# Fitting a nanobody to an AbiEi family antitoxin domain

A lone tryptophan marks one side of this binding site, and a helix rich in leucines runs along the other, with arginines nearby. The site belongs to a type IV toxin-antitoxin system AbiEi family antitoxin domain-containing protein from Mycobacterium marinum.

Target sequence: MNANSRPPCPHCGGWMDTQIADALRFVRQHGGAVRPAEVQEHLGASARKANEVLWTLAQRGLLARIGHGVYTADLALGRRFLLEQLERLTPA

Starting nanobody: QVQLVESGGGLVQAGGSLRLSCAASGFIFLLHLRAWYRQAPGKEREWVAAIISDEEYIKYADSVKGRFTISRDNAKNTVYLQMNSLKPEDTAVYYCYVFLFGEYWGQGTQVTVSA

Predicted complex (target, then binder):
Amino acid sequence: MNANSRPPCPHCGGWMDTQIADALRFVRQHGGAVRPAEVQEHLGASARKANEVLWTLAQRGLLARIGHGVYTADLALGRRFLLEQLERLTPA
Amino acid sequence: QVQLVESGGGLVQAGGSLRLSCAASGFIFLLHLRAWYRQAPGKEREWVAAIISDEEYIKYADSVKGRFTISRDNAKNTVYLQMNSLKPEDTAVYYCYVFLFGEYWGQGTQVTVSA
Repeated sequence: MNANSRPPCPHCGGWMDTQIADALRFVRQHGGAVRPAEVQEHLGASARKANEVLWTLAQRGLLARIGHGVYTADLALGRRFLLEQLERLTPA
Repeated sequence: QVQLVESGGGLVQAGGSLRLSCAASGFIFLLHLRAWYRQAPGKEREWVAAIISDEEYIKYADSVKGRFTISRDNAKNTVYLQMNSLKPEDTAVYYCYVFLFGEYWGQGTQVTVSA
């Protein structure tokens, strides 16, 4: 078990624990949209932990949220989601 | 834990300039939407300008195009609104807005433009 290793976060300047780093690798390799249940299954963790991990990764700018409980490592898709939000808030 | 602090409002003569700042905390280098809104007394809150945090998209309301510039400073996690050629019609409380897994609003900063 490689429990004592924490890679640095390339975007936030902090440290990632091994479980968070593993989840990020999983989502990046998934290639599409990911929900907490898929991360829960991959990590063998609780639903609460999976949600906390996804929230942490998104807060650090490593994932984008593109829907209710839906995350992606594809930041171009995340940008498109943000533009759709802006259009809802800026009537013509 | 997202927190927004607006500053830079005040009283200015028509034709003058102000720069508003919105410092955000709780994230750094995040892909998120930043925007400015304003609300004059008795009127609906209206959108003014927006930027996606990596500067891939910037948009302005027609009423401020050519006069206002939105920009960012990633090192300070701060978004600015440079307001030039101010008019009395620009008098309002200006709110910063962040969309990051939800909507976050600042407390607002008063801008008053006197004739």

All structures and binding effects described here are computed predictions, and none has been measured. Residues are numbered sequentially along each chain, without an antibody numbering scheme. Every substitution is in the binder, and each variant is compared with the reference, the best design up to that point.

## F to W at position 101

In CDR3, the binder's F101 lies against target W55, A58, Q59 and R65, and its backbone hydrogen-bonds to R65. Enlarging it to tryptophan is predicted to be tolerated, with no clear gain. The new ring sits against target R65, I66, G67 and F81 and hydrogen-bonds to the R65 backbone, apparently trading one surface for a comparable one. The starting design remains the reference.

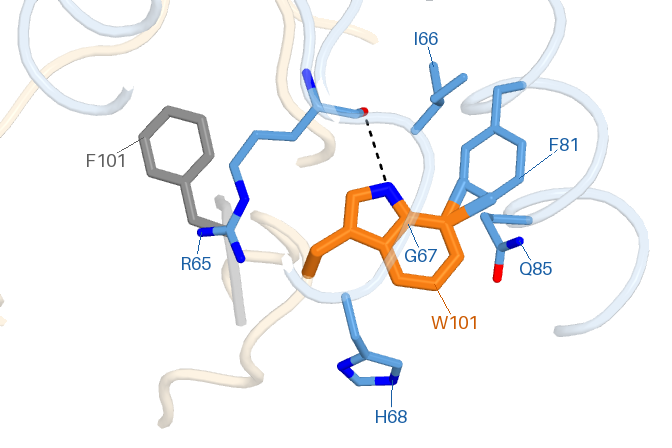
F to W at position 101 near target R65, I66, G67 and F81, with the old side chain gray, the new one orange and target residues blue. Dashes in these pictures mark polar contacts in a single prediction; a bond that most other predictions lack is treated as absent in the text.

## L to K at position 33, Y to I at position 97

The binder's L33 touches target L86, and its Y97 touches target L89. Substituting lysine and isoleucine is predicted to be damaging, and both are dropped. The variant has no reliable placement on the target. A charge facing leucines is a plausible cause, though losing the tyrosine ring could also matter.

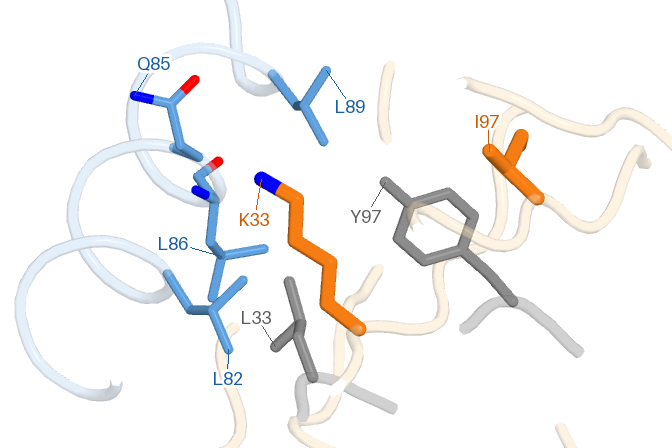
L to K at position 33 and Y to I at position 97, with target L82, Q85, L86 and L89.

## Y to K at position 57, F to Y at position 101

The binder's Y57 covers target L83 and L86, while F101 occupies the patch between target W55 and R65. With lysine and tyrosine in their places, the modelled interaction is about as strong as before, so the reference stays. K57 still reaches L83, probably through its hydrocarbon stem, and Y101 rests on target R65 and G67. Neither original ring seems indispensable.

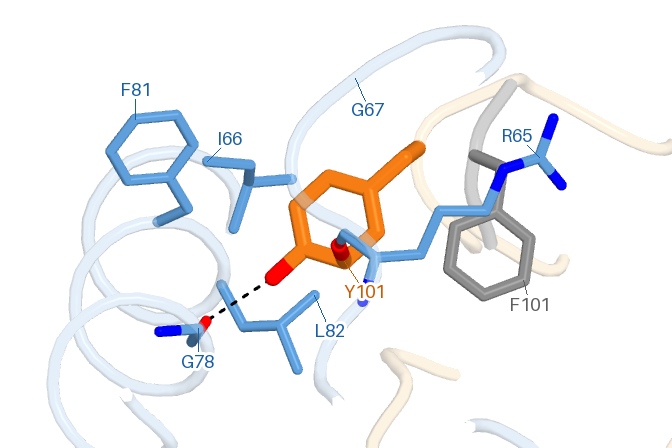
F to Y at position 101, with target R65, I66, G67 and F81.

## I to W at position 52

In CDR2, I52 nestles against target L82 and L83. A tryptophan here is predicted to destabilize the complex and is not kept. No dependable binding arrangement emerges. Tryptophan is hydrophobic enough for these neighbors, so its broad, rigid double ring may simply fit poorly.

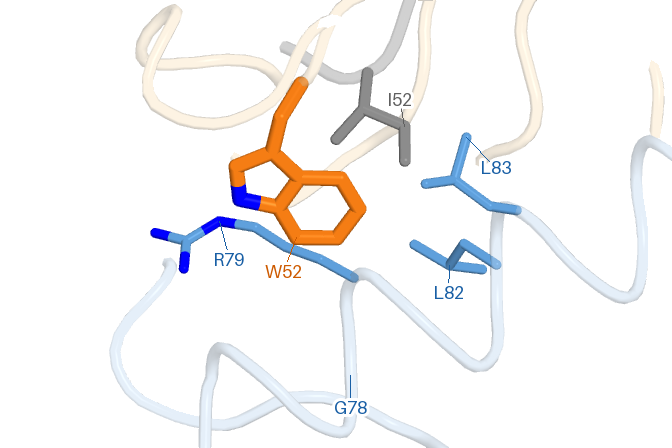
I to W at position 52, with target R79, L82 and L83.

## G to D at position 102

The binder's G102 has no lasting contact with the target. Aspartate at this position is predicted to boost binding, and the variant becomes the reference.

D102 only grazes target H68, which hardly explains the gain. Elsewhere, binder F29 picks up target R65, L33 picks up Q85, and F101 leaves W55 and meets I66. Replacing a flexible glycine may reshape CDR3, and an acid may suit the neighborhood of R65.

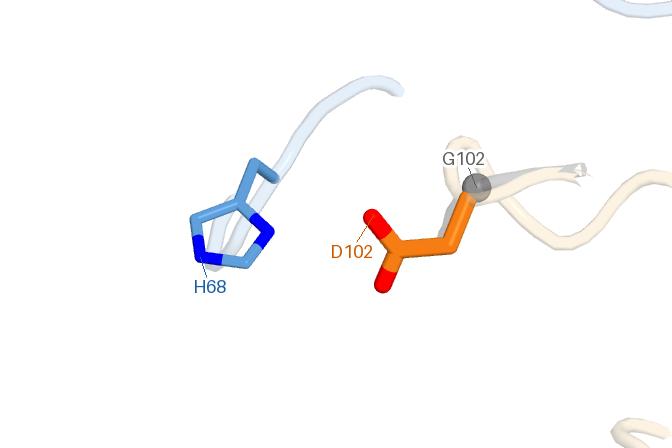
G to D at position 102, with target H68.

## L to H at position 33

The binder's L33 now touches target Q85 and L86. Changing it to histidine is expected to hurt, so leucine stays. The variant cannot be positioned with confidence. This single substitution suggests that a polar ring is a poor match for the greasy face of the helix.

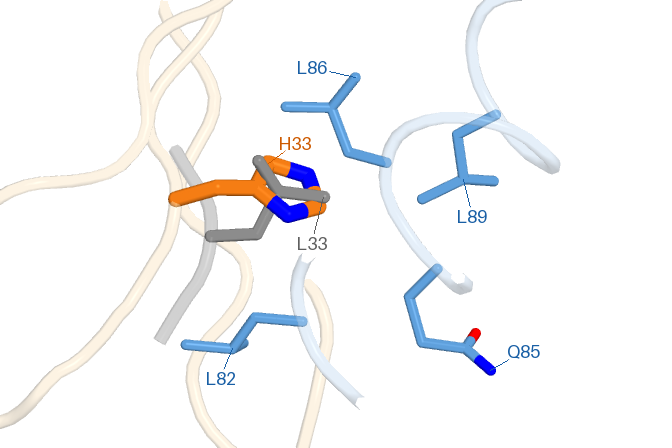
L to H at position 33, with target L82, Q85, L86 and L89.

## Y to R at position 57

In this reference, the binder's Y57 contacts target L83. Arginine leaves predicted binding essentially unchanged and is not adopted. Its long side chain spans target L83 and L86, and binder D102 forms a salt bridge with target R65, but F29 loses target W55, A58 and R65. The gains and losses may cancel.

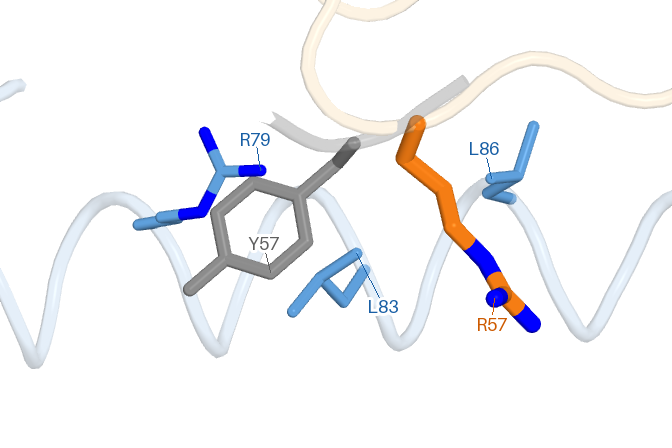
Y to R at position 57, with target R79, L83 and L86.

## L to R at position 30, L to I at position 33

In CDR1, L30 rests on target G61, and L33 on target Q85 and L86. Arginine and isoleucine together are predicted to stabilize the complex, and both enter the reference.

R30 keeps the G61 contact and adds a backbone-to-backbone hydrogen bond with target A58. I33 extends its reach to target L82. Further away, binder W47 and K59 hydrogen-bond to the backbone of target P91 and T90, respectively. The whole binder may be seated more snugly, but the credit cannot be divided between the substitutions.

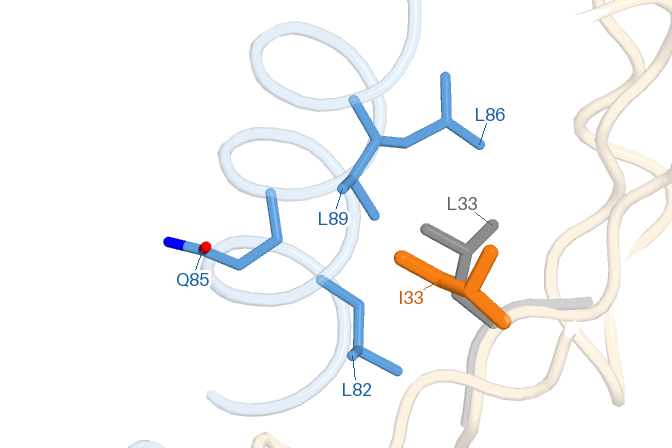
L to I at position 33, with target L82, Q85, L86 and L89.

## F to S at position 29, F to G at position 101

The binder's F29 touches target W55, A58 and R65, while F101 touches target R65, I66, G67, L82 and Q85. When they shrink to serine and glycine, the modelled interaction gets stronger. This variant is the new reference.

S29 retains A58, and G101 just brushes target G67 and H68. Their neighbors gain ground: binder R30 meets target R60, I33 meets L89, and F99 exchanges L89 for F81. Removing bulk may let the loops settle closer, although either substitution could be responsible.

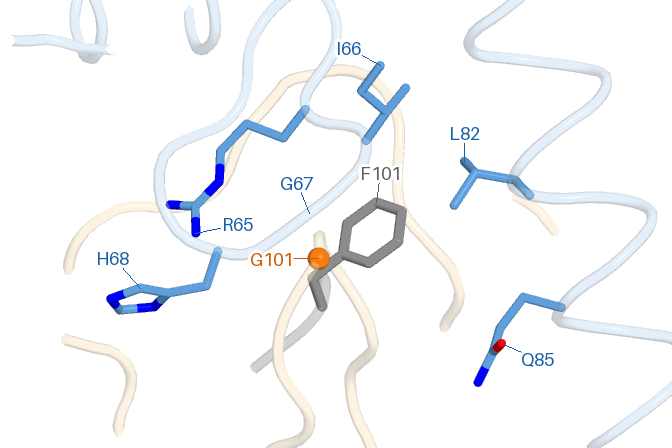
F to G at position 101, with target R65, I66, G67 and H68.

## R to G at position 30, E to L at position 55

The binder's R30 lies along target R60 and G61 and bonds to the A58 backbone, while its E55 forms a salt bridge with target R79. Glycine and leucine are predicted to be tolerated without improving on the reference, which stays. G30 only skims the target, but binder L55 leans on target R79 and L83. New hydrophobic contact may offset the lost polar ones.

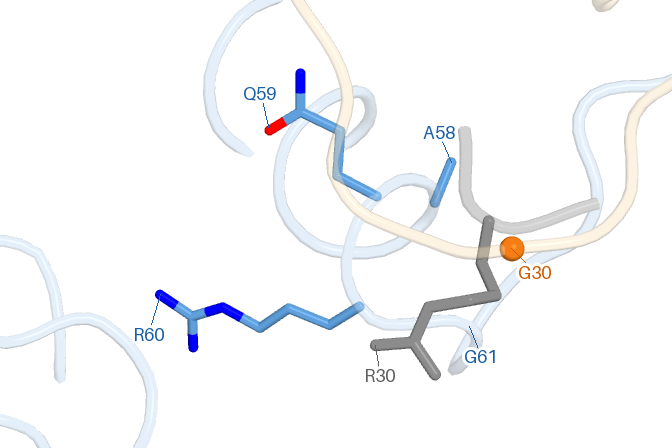
R to G at position 30, with target A58, Q59, R60 and G61.

## L to D at position 100

The binder's L100 holds target R65 through a backbone hydrogen bond. Aspartate here is predicted to be advantageous and is carried forward.

D100 preserves that bond and adds a salt bridge to the same arginine, the likely source of the gain: a side chain with no steady partner now supplies a complementary charge. Binder G101 also forms a backbone hydrogen bond with target H68, and E56 takes over from E55 in pairing with target R79.

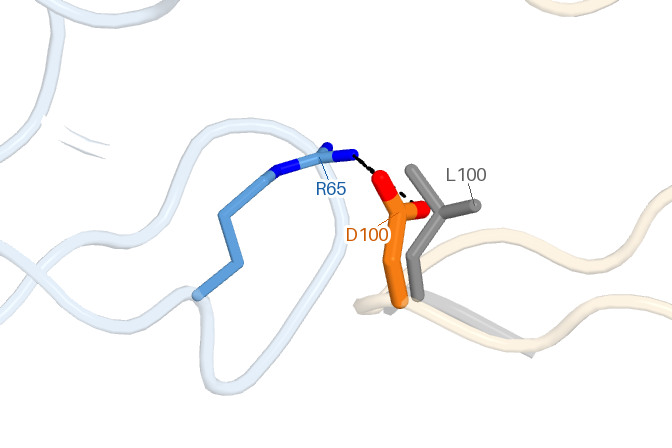
L to D at position 100, with target R65.

## E to D at position 56, Y to I at position 57

The binder's E56 pairs with target R79, and Y57 covers target L83 and L86 while hydrogen-bonding to E87. Aspartate and isoleucine make little difference to predicted binding, and neither is retained. D56 loses steady contact, I57 keeps only L83, and binder D54 also lets go of R79. The contacts do not explain why these losses cost so little.

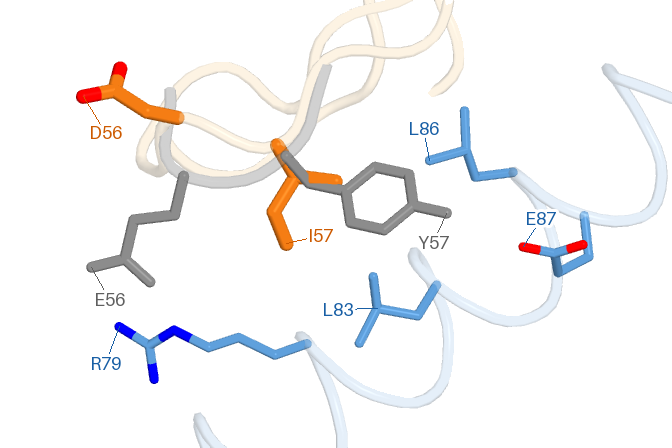
E to D at position 56 and Y to I at position 57, with target R79, L83, L86 and E87.

## I to D at position 33

The binder's I33 sits among target L82, Q85, L86 and L89. Aspartate is predicted to diminish binding sharply and is rejected. No trustworthy arrangement of the complex is found. Burying a carboxylate among leucines would strip away its water without offering an opposite charge, which probably accounts for the large penalty.

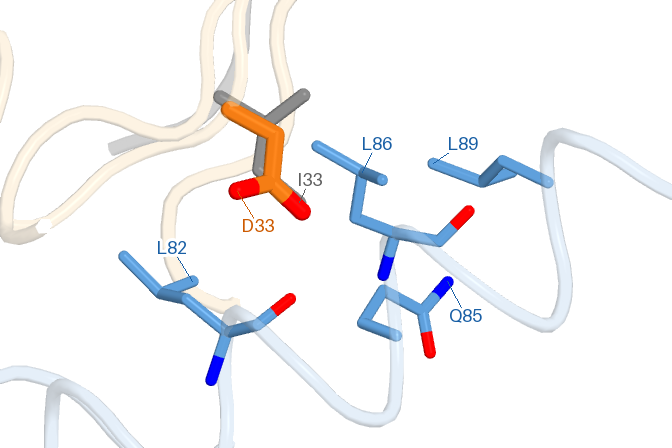
I to D at position 33, with target L82, Q85, L86 and L89.

## I to L at position 33, F to I at position 99

Beside I33 and its leucine cluster, the binder's F99 contacts target F81, L82 and Q85. Leucine at 33 with isoleucine at 99 is predicted to be roughly neutral, so the reference stands. L33 holds L82 and L86, I99 touches only Q85, and binder E103 gains a salt bridge with target R88. Keeping both positions hydrophobic seems to preserve enough of the fit.

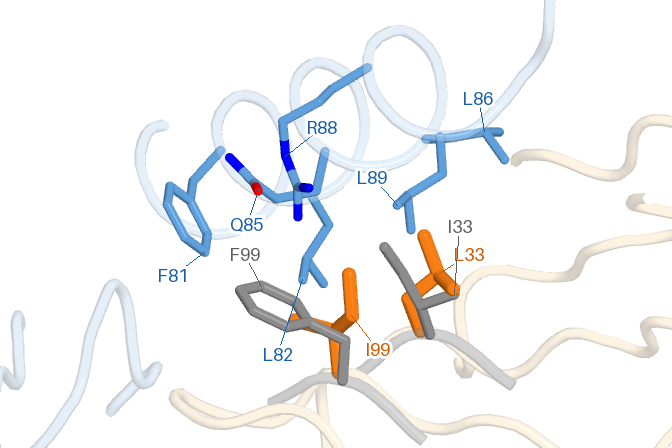
I to L at position 33 and F to I at position 99, with target F81, L82, Q85 and L86.

## D to N at position 54

The binder's D54 forms a salt bridge with target R79. Removing its charge with asparagine is expected neither to help nor to hurt appreciably, and aspartate stays. N54 makes no lasting contact and binder E56 also releases R79, but E55 steps in. The neighboring acids of CDR2 appear able to cover for one another.

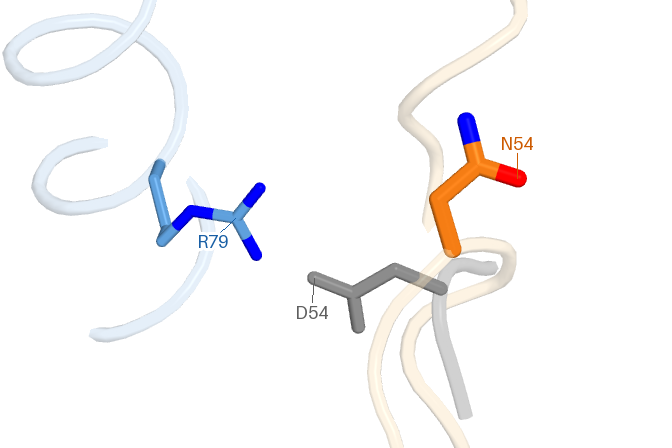
D to N at position 54, with target R79.

## S to M at position 29, H to Y at position 32

The binder's S29 touches target R65, and H32 grazes target L82. With methionine and tyrosine, the modelled interaction gets much weaker, and both are discarded.

M29 spreads across target W55, A58, Q59 and R65, while Y32 still hardly reaches L82. However, binder F27 loses target W55, R30 loses its bond to A58, and L31 loses L82. Added bulk at either position may displace CDR1, so a residue can gain contacts while its loop suffers.

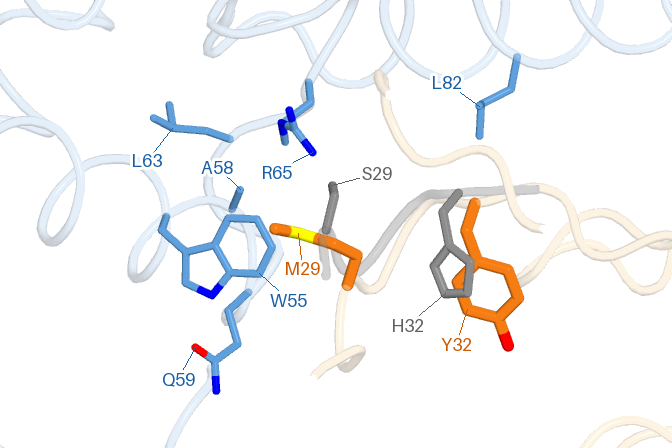
S to M at position 29 and H to Y at position 32, with target W55, A58, R65 and L82.

## Y to V at position 97, F to P at position 99

The binder's Y97 meets target L89, and F99 meets target F81, L82 and Q85. Valine and proline are predicted to destabilize the complex, leaving the reference in place. V97 falls out of steady contact, P99 touches only L89, and binder Y37 loses its hydrogen bond to the L89 backbone. Less coverage of the helix could be the cause, as could proline's constraint on CDR3.

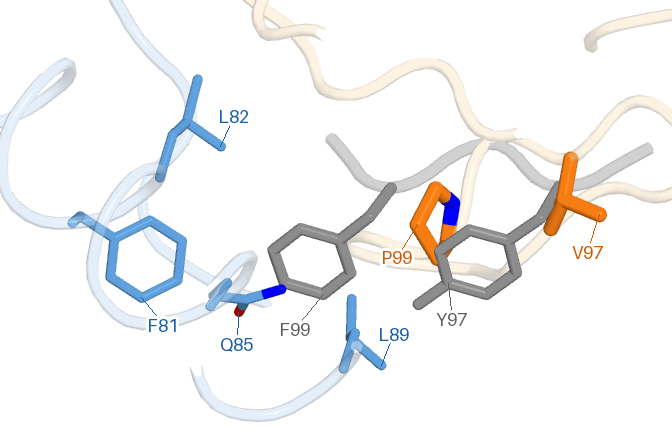
Y to V at position 97 and F to P at position 99, with target F81, L82, Q85 and L89.

## I to Y at position 52, D to W at position 54

The binder's I52 contacts target L82, L83 and L86, and D54 pairs with target R79. Tyrosine and tryptophan are predicted to be tolerated, with no advantage that would displace the reference. Y52 lies against R79, L82 and L83, W54 finds no steady partner, and binder E55 again pairs with R79. Position 52 can apparently hold a single ring, at least in this context.

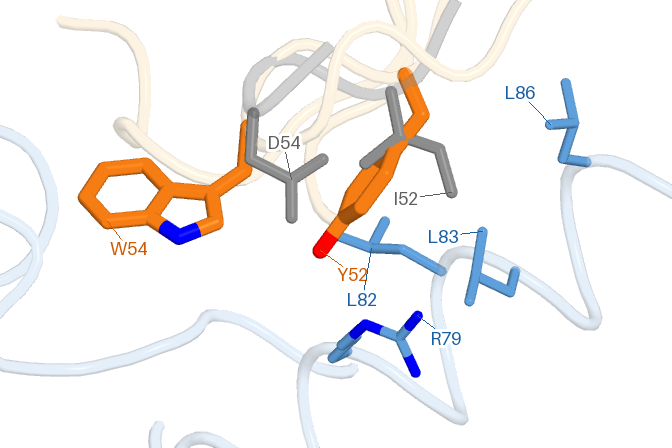
I to Y at position 52 and D to W at position 54, with target R79, L82, L83 and L86.

## The resulting design

The best design overall is the reference established by L to D at position 100. It carries S29, R30, I33, D100, G101 and D102. Its predicted binding is far better than that of the starting nanobody, and its interface is modelled with confidence.

Final sequence: QVQLVESGGGLVQAGGSLRLSCAASGFISRLHIRAWYRQAPGKEREWVAAIISDEEYIKYADSVKGRFTISRDNAKNTVYLQMNSLKPEDTAVYYCYVFDGDEYWGQGTQVTVSA

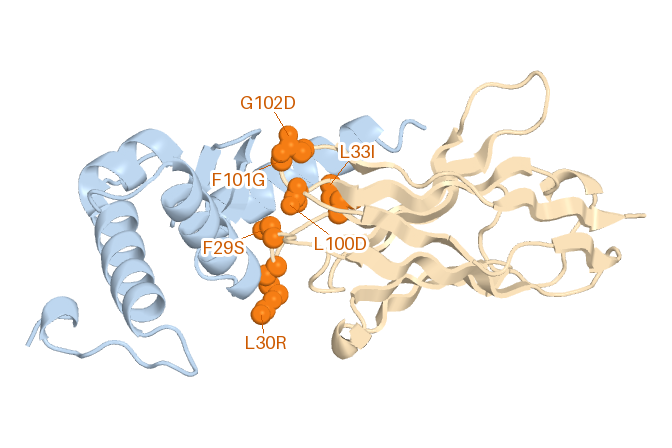
The whole final complex, with the target pale blue, the binder pale orange and side chains that differ from the start as orange spheres.

## What this target wants from a binder

The predictions favor hydrophobic cover for the target helix carrying L82, L83, L86 and L89. Binder position 33 is central and does best with isoleucine or leucine. I52, Y97 and F99 surround it, with isoleucine tolerated at 99 and tyrosine at 52 in paired substitutions.

Beside target R65 and H68, they favor an acidic CDR3. In the final model, D100 and D102 both pair with R65, while G101 and D102 hydrogen-bond to H68. Small residues at 29 and 101 are favored as a pair, as is R30 together with I33. Target R79 usually finds an acid among binder positions 54 to 56, though none appears essential, and position 57 accepts varied side chains.

The predictions argue against charged or polar residues at 33, tryptophan at 52, methionine at 29 combined with tyrosine at 32, and valine at 97 combined with proline at 99.